A Study Guide to One Binder Against a Folate-Pathway Enzyme

The target is 2-amino-4-hydroxy-6-hydroxymethyldihydropteridine pyrophosphokinase from Zetaproteobacteria, an enzyme of folate biosynthesis; the chain shown may be one domain of it.

Target sequence: MNEYLIALGGNLGDAPATLRRARTAIAALPDTSVTASSLLYRTPPIGPPGQPDYYNAVIAVTTALSPLSLLDALQAIENCHGRVRLEHWGARTLDLDIIAMGTQIIEQPRLIVPHPYMHCRQFVLRPLCDIQPQWHHPLLGKSATSLLATVEQDEGVALTMGEIW

The site is mixed in character. The target offers an acidic residue, Glu107; greasy ones, Ile112, Leu139 and Leu140; a stretch with His115, Pro116, Tyr117 and His119; and a basic residue, Arg121, with Arg92 also nearby. The binder is a 79-residue miniprotein. Its helix 1 supplies most of the contacts, helped by the loop before it and by helix 3.

Starting design: RFLFSDLSEETRRRMIRRMLRYARRRLRRRARRRGRSEAEAEAAARRIRRALERRLSESRDWTPYELERFLHRQVRRLI

Folding the sequences together gives this model.
């Protein structure tokens, strides 16, 4: 069994409902269970006016799926439960990203783990700290808590209070 | 700005390479959505790589957030 951290995000339609459906679909994958869920974080939009709020969460998942098989399954869930419209710049129905597989390093054409930008994204780090604050980045040598503190010191705190979902 | 100033040269290069490979993948996906050819996407990816190399030669005190914003902006501009 493999242990993964998966980031969920979206800002189109009823995004919390879409993220809940995605979490249910992930839990329904063969030999797969969701072992922890972060709170759900809402951020106001940045950029053009009229964009909906972003919602982000991180879940821990145990599965027999290999990293590339999990990637394929997540992409299928994105396509089934969300549509990206060409006219919706910056709007996303559903994004599912593999953030980590324990502390393993994967560098393949289709998949880079840990996610190559996770260490600078508060919308990943904040929910990650809800469920695995001591997760350790294998290349940077820093805990999730330490990474979050560094980004917040540099950029200011960007996320509102999380909600149960 | 702790990440790149405290890293070994090898680790810093590895982190930058990982960010570039991700940016190239995003650029190809965006190009396909906009009806661009794979050749156009590859040419844009080479321009992003050169722009990043030039920016890194100008400054060594980057945060990872600054690098992400730079790469994200280049992807949007070129496609």
């Amino acid at each position: 069994m493999n242990e993964y951290l998966i980031a969920l995000g979206g800002n189109l339609g009823d995004a919390p409902a879409t993220l809940r459906r995605a979490r249910t679909a992930i839990a329904a994958l063969p030999d797969t269970s969701v072992t922890a869920s972060s709170l759900l974080y809402r951020t106001p939009p940045i950029g053009p006016p009229g964009q909906p709020d972003y919602y982000n969460a991180v879940i821990a998942v145990t599965t027999a799926l290999s990293p590339l098989s999990l990637l394929d399954a997540l992409q299928a869930i994105e396509n089934c439960h969300g549509r990206v419209r060409l006219e919706h710049w910056g709007a996303r129905t559903l994004d599912l990203d593999i953030i980590a597989m324990g502390t393993q390093i994967i560098e393949q054409p289709r998949l880079i783990v840990p996610h190559p930008y996770m260490h600078c994204r508060q919308f990943v780090l904040r929910p990650l700290c809800d469920i695995q604050p001591q997760w350790h980045h294998p290349l940077l040598g820093k805990s999730a808590t330490s990474l979050l503190a560094t980004v917040e010191q540099d950029e200011g705190v960007a996320l509102t209070m999380g909600e149960i979902w | 700005r702790f990440l790149f100033s405290d890293l070994s040269e090898e680790t810093r290069r590895r982190m930058i390479r990982r960010m570039l490979r991700y940016a190239r993948r995003r650029l190809r996906r965006r190009a396909r959505r906009r009806g661009r050819s794979e050749a156009e996407a590859e040419a844009a990816a080479r321009r992003i790589r050169r722009a990043l190399e030039r920016r890194l030669s100008e400054s060594r005190d980057w945060t990872p957030y600054e690098l992400e914003r730079f790469l994200h902006r280049q992807v949007r501009r070129l496609i």

Every structure and every binding outcome here is computed by a prediction model, not measured in a lab. Each variant is built on the running best, which begins as the starting design and changes only when a variant is predicted to bind better. Try to answer each question before reading its result.

1. The substitutions are M15L and Y22Q, both in helix 1. Met15 packs against the target's His119, Leu139 and Leu140. Tyr22 hydrogen-bonds to His115 and packs on His115, Pro116 and Tyr117. Could you assess whether this pair makes a better or a worse binder?

Result: A much worse binder, by prediction. The model no longer places the variant with confidence, so no new contacts can be read. Glutamine lacks tyrosine's aromatic ring, which may matter beside His115 and Tyr117. The running best is unchanged.

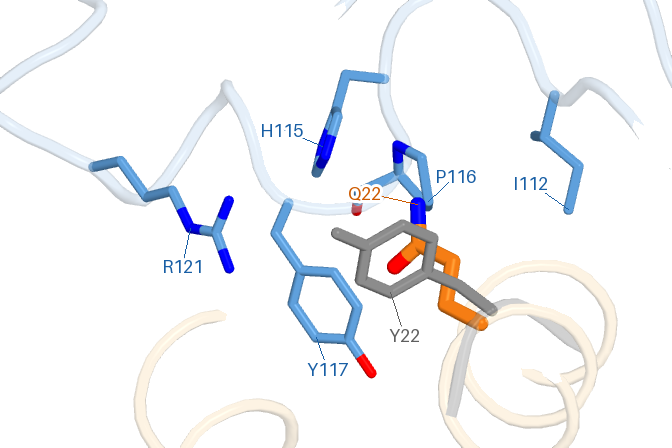
Close-up of Y22Q laid onto the earlier design's pose, with the old side chain gray, the new one orange and target residues, including His115 and Tyr117, blue. The close-ups each come from a single predicted structure, whose polar contacts are dashed; a bond that most other predictions lack is treated as absent in the text.

2. The substitutions are R14Y, R18F and R34H. Arg14 and Arg18 both form salt bridges with the target's Glu107 and pack on Leu139. Arg18 also packs on Ile112 and hydrogen-bonds to the backbone of Pro114. Arg34 has no steady contact. Will the target be bound less tightly?

Result: Yes, much less tightly, the model predicts, and the binding pose becomes uncertain. A likely reason is that two positive charges facing Glu107 disappear together. The running best stays.

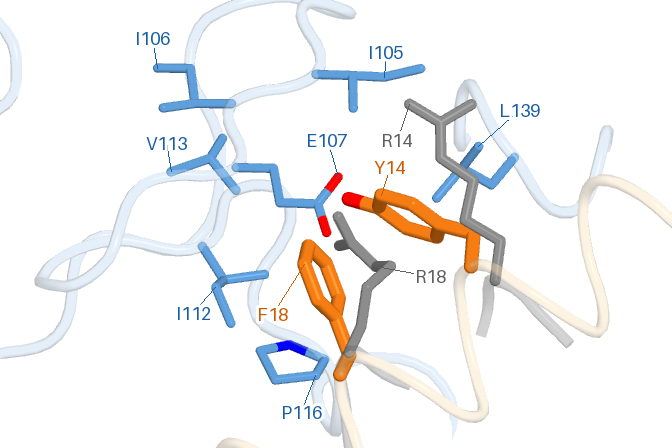
Close-up of R18F and R14Y, with target residues including Glu107, Ile112 and Leu139.

3. The substitutions are L3I, in the first loop, and E68N, in helix 3. Leu3 packs on the target's His119. Glu68 forms a salt bridge with Arg121 and packs on Tyr117, Cys120 and Arg121. Hypothetically, would this pair make the binder worse or better?

Result: Worse, and by a large predicted margin, with no reliable pose. Asparagine carries no charge to pair with Arg121, which may contribute. The running best stays.

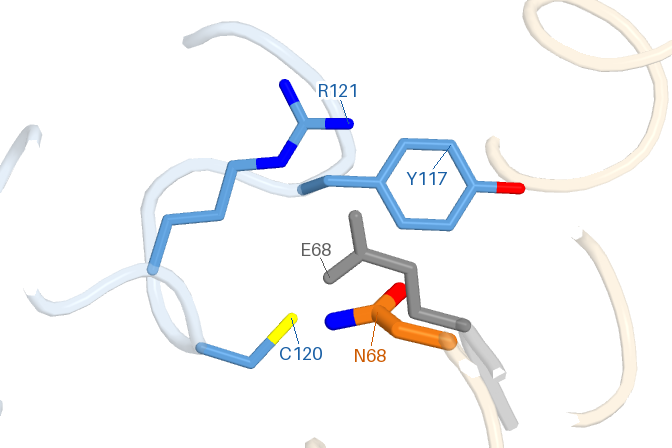
Close-up of E68N laid onto the earlier design's pose, with target residues Tyr117, Cys120 and Arg121.

4. The substitutions are R14N and M15L, neighbors in helix 1. Arg14 pairs with the target's Glu107 and packs on Leu139; Met15 packs on His119, Leu139 and Leu140. Is the result a better or a worse binder?

Result: A much worse one, as predicted, and its contacts cannot be trusted. Asparagine is neutral, so the loss of Arg14's charge opposite Glu107 is a plausible cause. Nothing is carried forward.

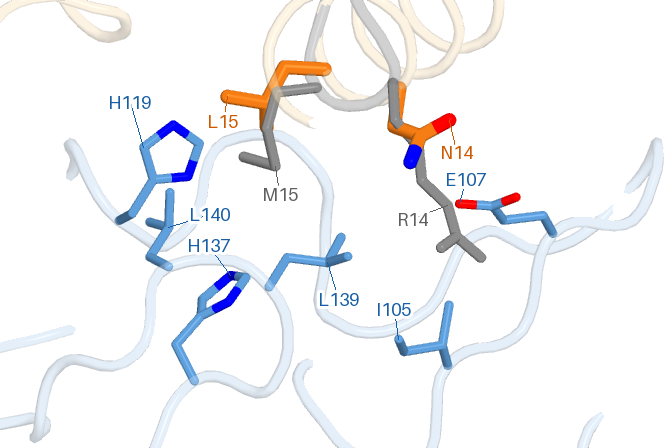
Close-up of M15L and R14N laid onto the earlier design's pose, with target residues including Glu107, His119 and Leu139.

5. The substitutions are R1H, Y22Q and A23I. Arg1 makes only marginal contact with the target's Asp154, and Ala23 only marginal contact with Tyr117. Tyr22 hydrogen-bonds to His115 and packs on His115, Pro116 and Tyr117. Will the target be bound less tightly?

Result: Yes, the prediction is much weaker binding, again without a dependable pose. As in the first variant, the ring of Tyr22 is gone, a possible shared cause. The running best is unchanged.

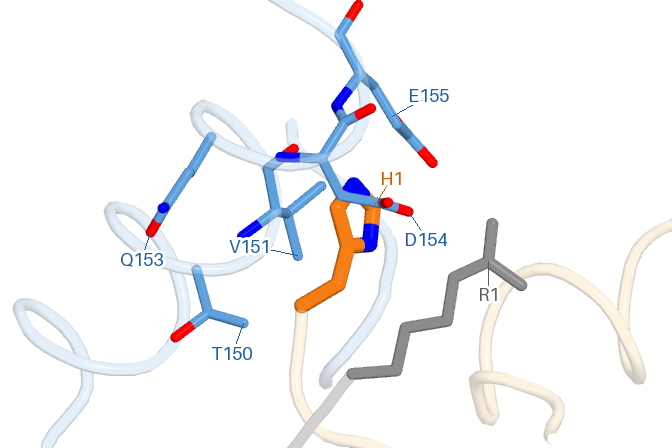
Close-up of R1H laid onto the earlier design's pose, with target residues including Asp154 and Glu155.

6. The substitutions are L3Y and R21P. Leu3 packs on the target's His119. Arg21, within helix 1, packs on Ile112 and hydrogen-bonds to the backbone of Gln108. Would this make the binder worse or better?

Result: Worse, with a large predicted loss and no settled pose. Proline tends to disrupt a helix when placed inside one, which probably hurts here. The running best stays.

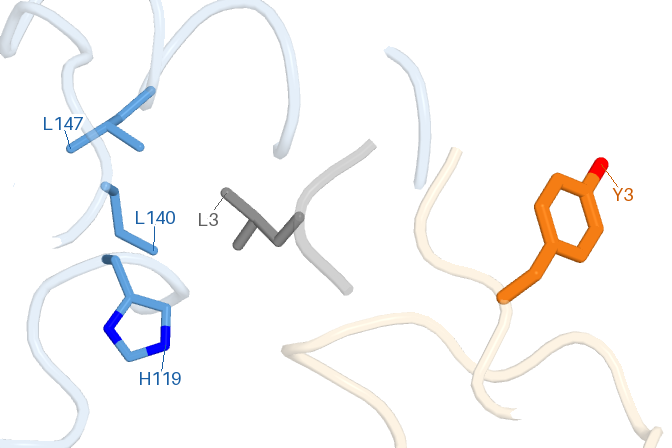
Close-up of L3Y laid onto the earlier design's pose, with target residues His119, Leu140 and Leu147.

7. The substitutions are M19F and R34Q. Met19 packs on the target's Tyr117, and its backbone hydrogen-bonds to the same residue. Arg34 has no steady contact. Could you judge whether this binder is better or worse?

Result: Much worse, according to the model, which cannot settle on a pose. Phenylalanine is bulkier and stiffer than methionine and may fit poorly by Tyr117, but the two substitutions are not separated. The running best stays.

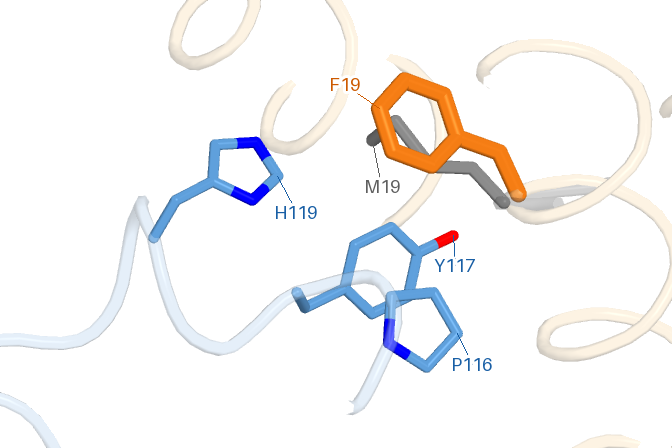
Close-up of M19F, with target residues Pro116, Tyr117 and His119.

8. The substitutions are L7Y and E68D. Leu7 packs on the target's Leu140. Glu68 forms a salt bridge with Arg121 and packs on Tyr117, Cys120 and Arg121. Does the variant hold the target less tightly?

Result: Yes, far less tightly by prediction, and the pose is not reliable. Aspartate keeps the negative charge but is shorter, so it may reach Arg121 less well. Neither substitution is kept.

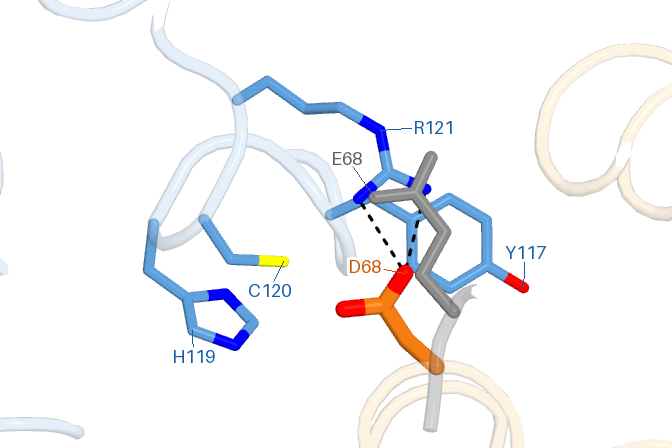
Close-up of E68D, with target residues Tyr117, His119, Cys120 and Arg121.

9. The substitutions are L3V, R14A and M19L. Leu3 packs on the target's His119. Arg14 pairs with Glu107 and packs on Leu139. Met19 packs on Tyr117, with a backbone hydrogen bond to it. Hypothetically, is this worse or better?

Result: Worse, with a large predicted drop and no confident placement. Alanine is small and uncharged, so it cannot replace Arg14's pairing with Glu107; that may be part of the cause. The running best stays.

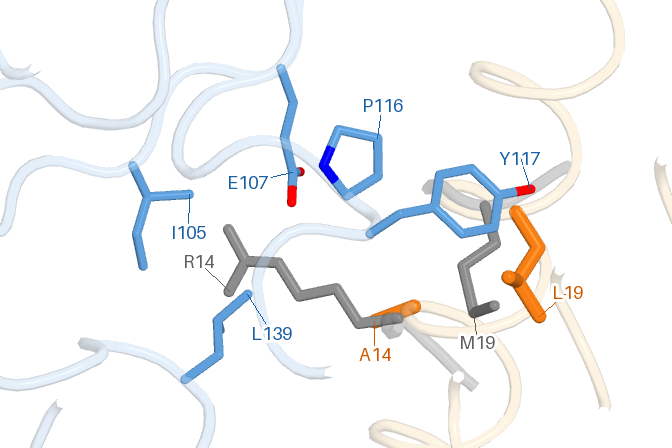
Close-up of M19L and R14A laid onto the earlier design's pose, with target residues including Glu107, Tyr117 and Leu139.

10. The substitutions are R21N, Y65R and E68F. Arg21 packs on the target's Ile112 and hydrogen-bonds to the backbone of Gln108. Tyr65 packs on Glu155. Glu68 forms a salt bridge with Arg121 and packs on Tyr117, Cys120 and Arg121. Better binder or worse?

Result: Much worse, in the model's estimate, and the pose is lost. Phenylalanine has no charge to offer Arg121, one possible factor among three changes. The running best stays.

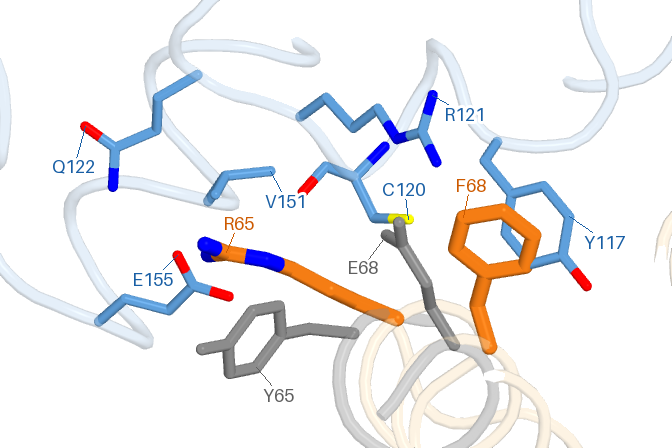
Close-up of E68F and Y65R laid onto the earlier design's pose, with target residues including Tyr117, Arg121 and Glu155.

11. The substitutions are M15L, R21Y and E68M. Met15 packs on the target's His119, Leu139 and Leu140. Arg21 packs on Ile112 and hydrogen-bonds to the backbone of Gln108. Glu68 pairs with Arg121 and also packs on Tyr117 and Cys120. Is the target bound less tightly?

Result: No, about equally tightly, by prediction, but in a different pose. Leu15 now packs on Pro116 and Tyr117, Tyr21 on Ile46 and Phe123, and Met68 on Tyr117 and Cys120. Because the binder has shifted, this says little about these side chains in the original pose. The running best is kept.

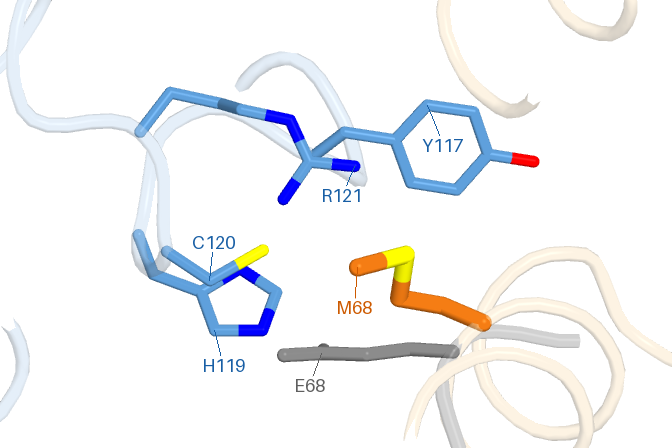
Close-up of E68M, with the old binder laid onto the new pose and target residues Tyr117, His119, Cys120 and Arg121.

12. The substitutions are Y22F and R26Q. Tyr22 hydrogen-bonds to the target's His115 and packs on His115, Pro116 and Tyr117. Arg26 sits near two like charges, Arg92 and Arg121. Would this make the binder worse or better?

Result: Worse, and the predicted loss is large, with no firm pose. Phenylalanine keeps the ring but cannot make a side-chain hydrogen bond to His115, a likely handicap. The running best stays.

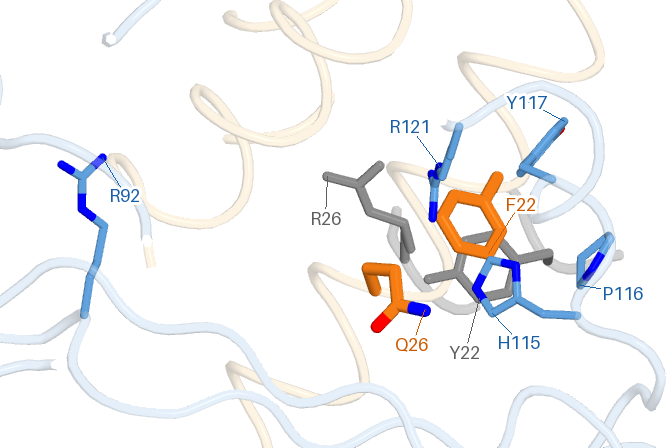
Close-up of Y22F and R26Q, with target residues including Arg92, His115, Tyr117 and Arg121.

13. The substitutions are R18M, R21L and R28L, all in helix 1. Arg18 pairs with the target's Glu107, packs on Ile112 and Leu139, and hydrogen-bonds to the backbone of Pro114. Arg21 packs on Ile112 and hydrogen-bonds to the backbone of Gln108. Arg28 has no steady contact. Better or worse?

Result: A better binder, by prediction, and all three substitutions are carried forward. Met18 packs on Ile105, Glu107, Ile112 and Leu139; Leu21 packs on Glu107 and Ile112; Leu28 still touches nothing steadily. Arg17 gains a salt bridge with Glu107. Greasy side chains probably suit Ile112 and Leu139, while nearby arginines still answer Glu107.

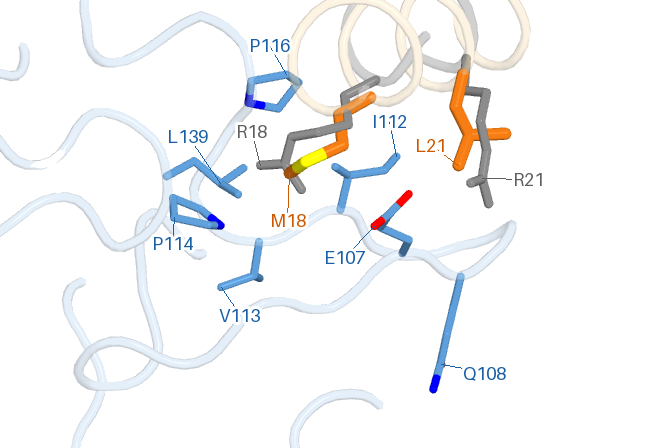
Close-up of R18M and R21L, with target residues including Glu107, Ile112 and Leu139.

14. The substitutions are Y22H and R25Q. Tyr22 now packs on the target's Ile112 as well as His115, Pro116 and Tyr117, and keeps its hydrogen bond to His115. Arg25 packs on Arg110 and hydrogen-bonds to its backbone. Will binding be less tight?

Result: No, the predicted binding is about the same. His22 keeps the His115 hydrogen bond and most of the packing, losing Ile112. Gln25 packs on Pro109 and Arg110 and hydrogen-bonds to the backbone of Pro109. Histidine is also aromatic and polar, which may be why it is tolerated. The running best stays.

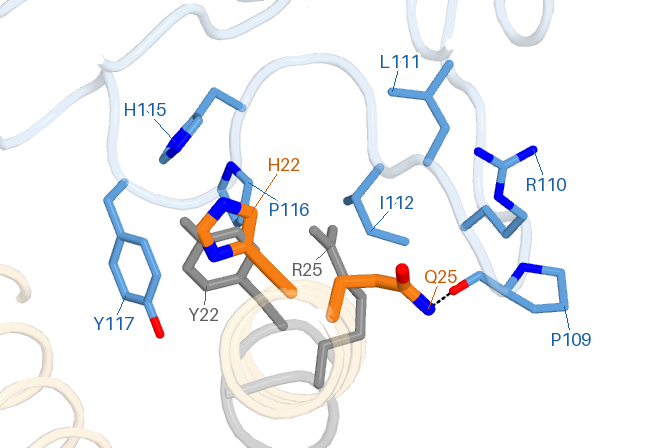
Close-up of Y22H and R25Q, with target residues including Pro109, Arg110, His115 and Tyr117.

15. The substitutions are R1Y and P64V. Arg1 lies at the margin of the target's Gln153 and Asp154. Pro64, in helix 3, packs on His119. Hypothetically, worse or better?

Result: Worse, by a plain predicted margin. Tyr1 packs on Thr150 and Val64 still packs on His119, so the direct contacts do not explain the loss. Arg26 does come close to the like charge of Arg121, which may not help. The running best stays.

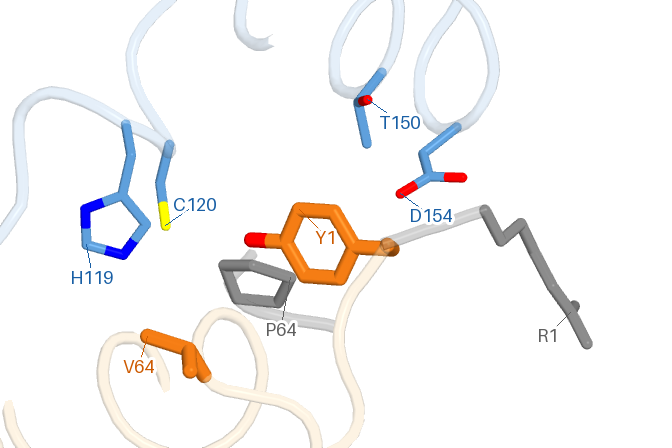
Close-up of R1Y and P64V, with target residues His119, Cys120, Thr150 and Asp154.

16. The substitutions are P64S and Y65A, neighbors in helix 3. Pro64 packs on the target's His119, and Tyr65 packs on Glu155. Does this give a better or a worse binder?

Result: A better one, the model predicts, and both substitutions are carried forward. Ser64 hydrogen-bonds to His119 and packs on His119 and Cys120; Ala65 only grazes Cys120 and Glu155. Arg1 now packs on Asp154, though Met19's backbone hydrogen bond to Tyr117 is lost. A small polar residue beside His119 is a plausible source of the gain.

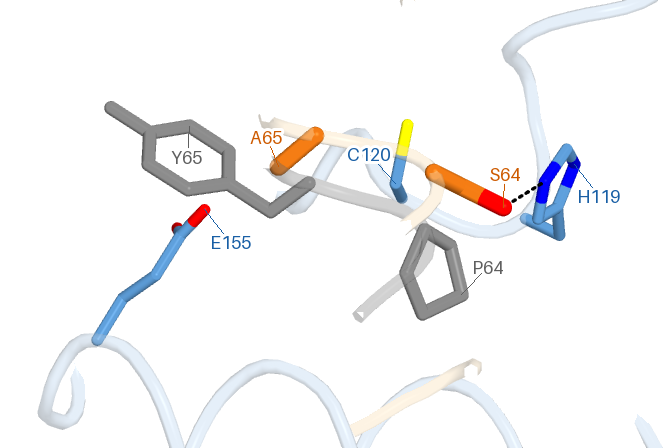
Close-up of P64S and Y65A, with target residues His119, Cys120 and Glu155.

17. The substitutions are F2M, in the first loop, and T11V, in helix 1. Phe2 packs on the target's His119, Leu140, Lys142, Leu147 and Thr150. Thr11 packs on Leu139. Is the target bound less tightly?

Result: No, more tightly, by prediction, and both substitutions are carried forward. Met2 keeps only Leu140 and Lys142, while Val11 still packs on Leu139. Valine is greasier than threonine, which may suit Leu139, but the contacts alone do not explain the gain.

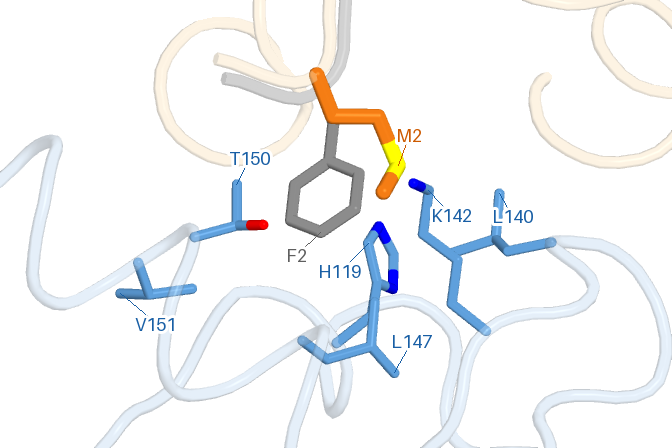
Close-up of F2M, with target residues including Leu140, Lys142, Leu147 and Thr150.

The last variant is the overall best. It carries F2M, T11V, R18M, R21L, R28L, P64S and Y65A, and is predicted to bind far better than the starting design.

Final design: RMLFSDLSEEVRRRMIRMMLLYARRRLLRRARRRGRSEAEAEAAARRIRRALERRLSESRDWTSAELERFLHRQVRRLI

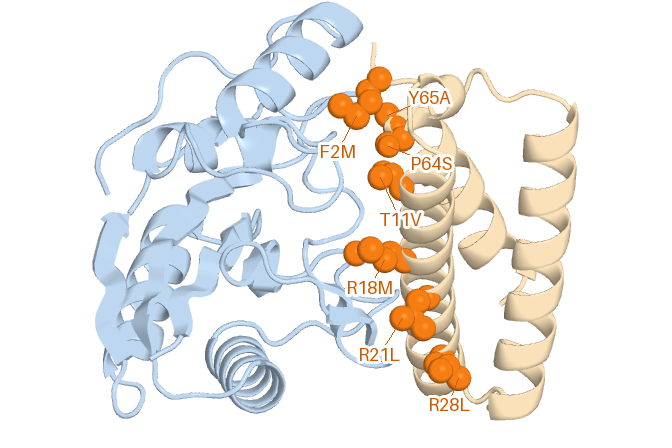
The whole final complex, with the target pale blue, the binder pale orange and the side chains that differ from the start shown as orange spheres.

What does this target want from a binder? The predictions favor a helix 1 that is greasy where it meets Ile112 and Leu139, with Met18, Leu21 and Val11, yet keeps positive charge for Glu107. Arg14 supplies some of that charge, and every variant that replaces it is predicted to do much worse, though always alongside other substitutions. Position 22 seems to want a side chain that is both aromatic and able to hydrogen-bond to His115: tyrosine serves, histidine is tolerated, and glutamine and phenylalanine appear only in variants that fare badly.

In helix 3, Glu68 is best kept to pair with Arg121; methionine there holds its level only in a different pose. Small residues at 64 and 65, serine and alanine, are favored as a pair. Leu3 and Met19 are also safest left alone, though no variant tests either by itself. The predictions advise against proline within helix 1 and against removing the charges that face Glu107 and Arg121. Since most substitutions arrive in groups, these are leads to test one at a time, not settled rules.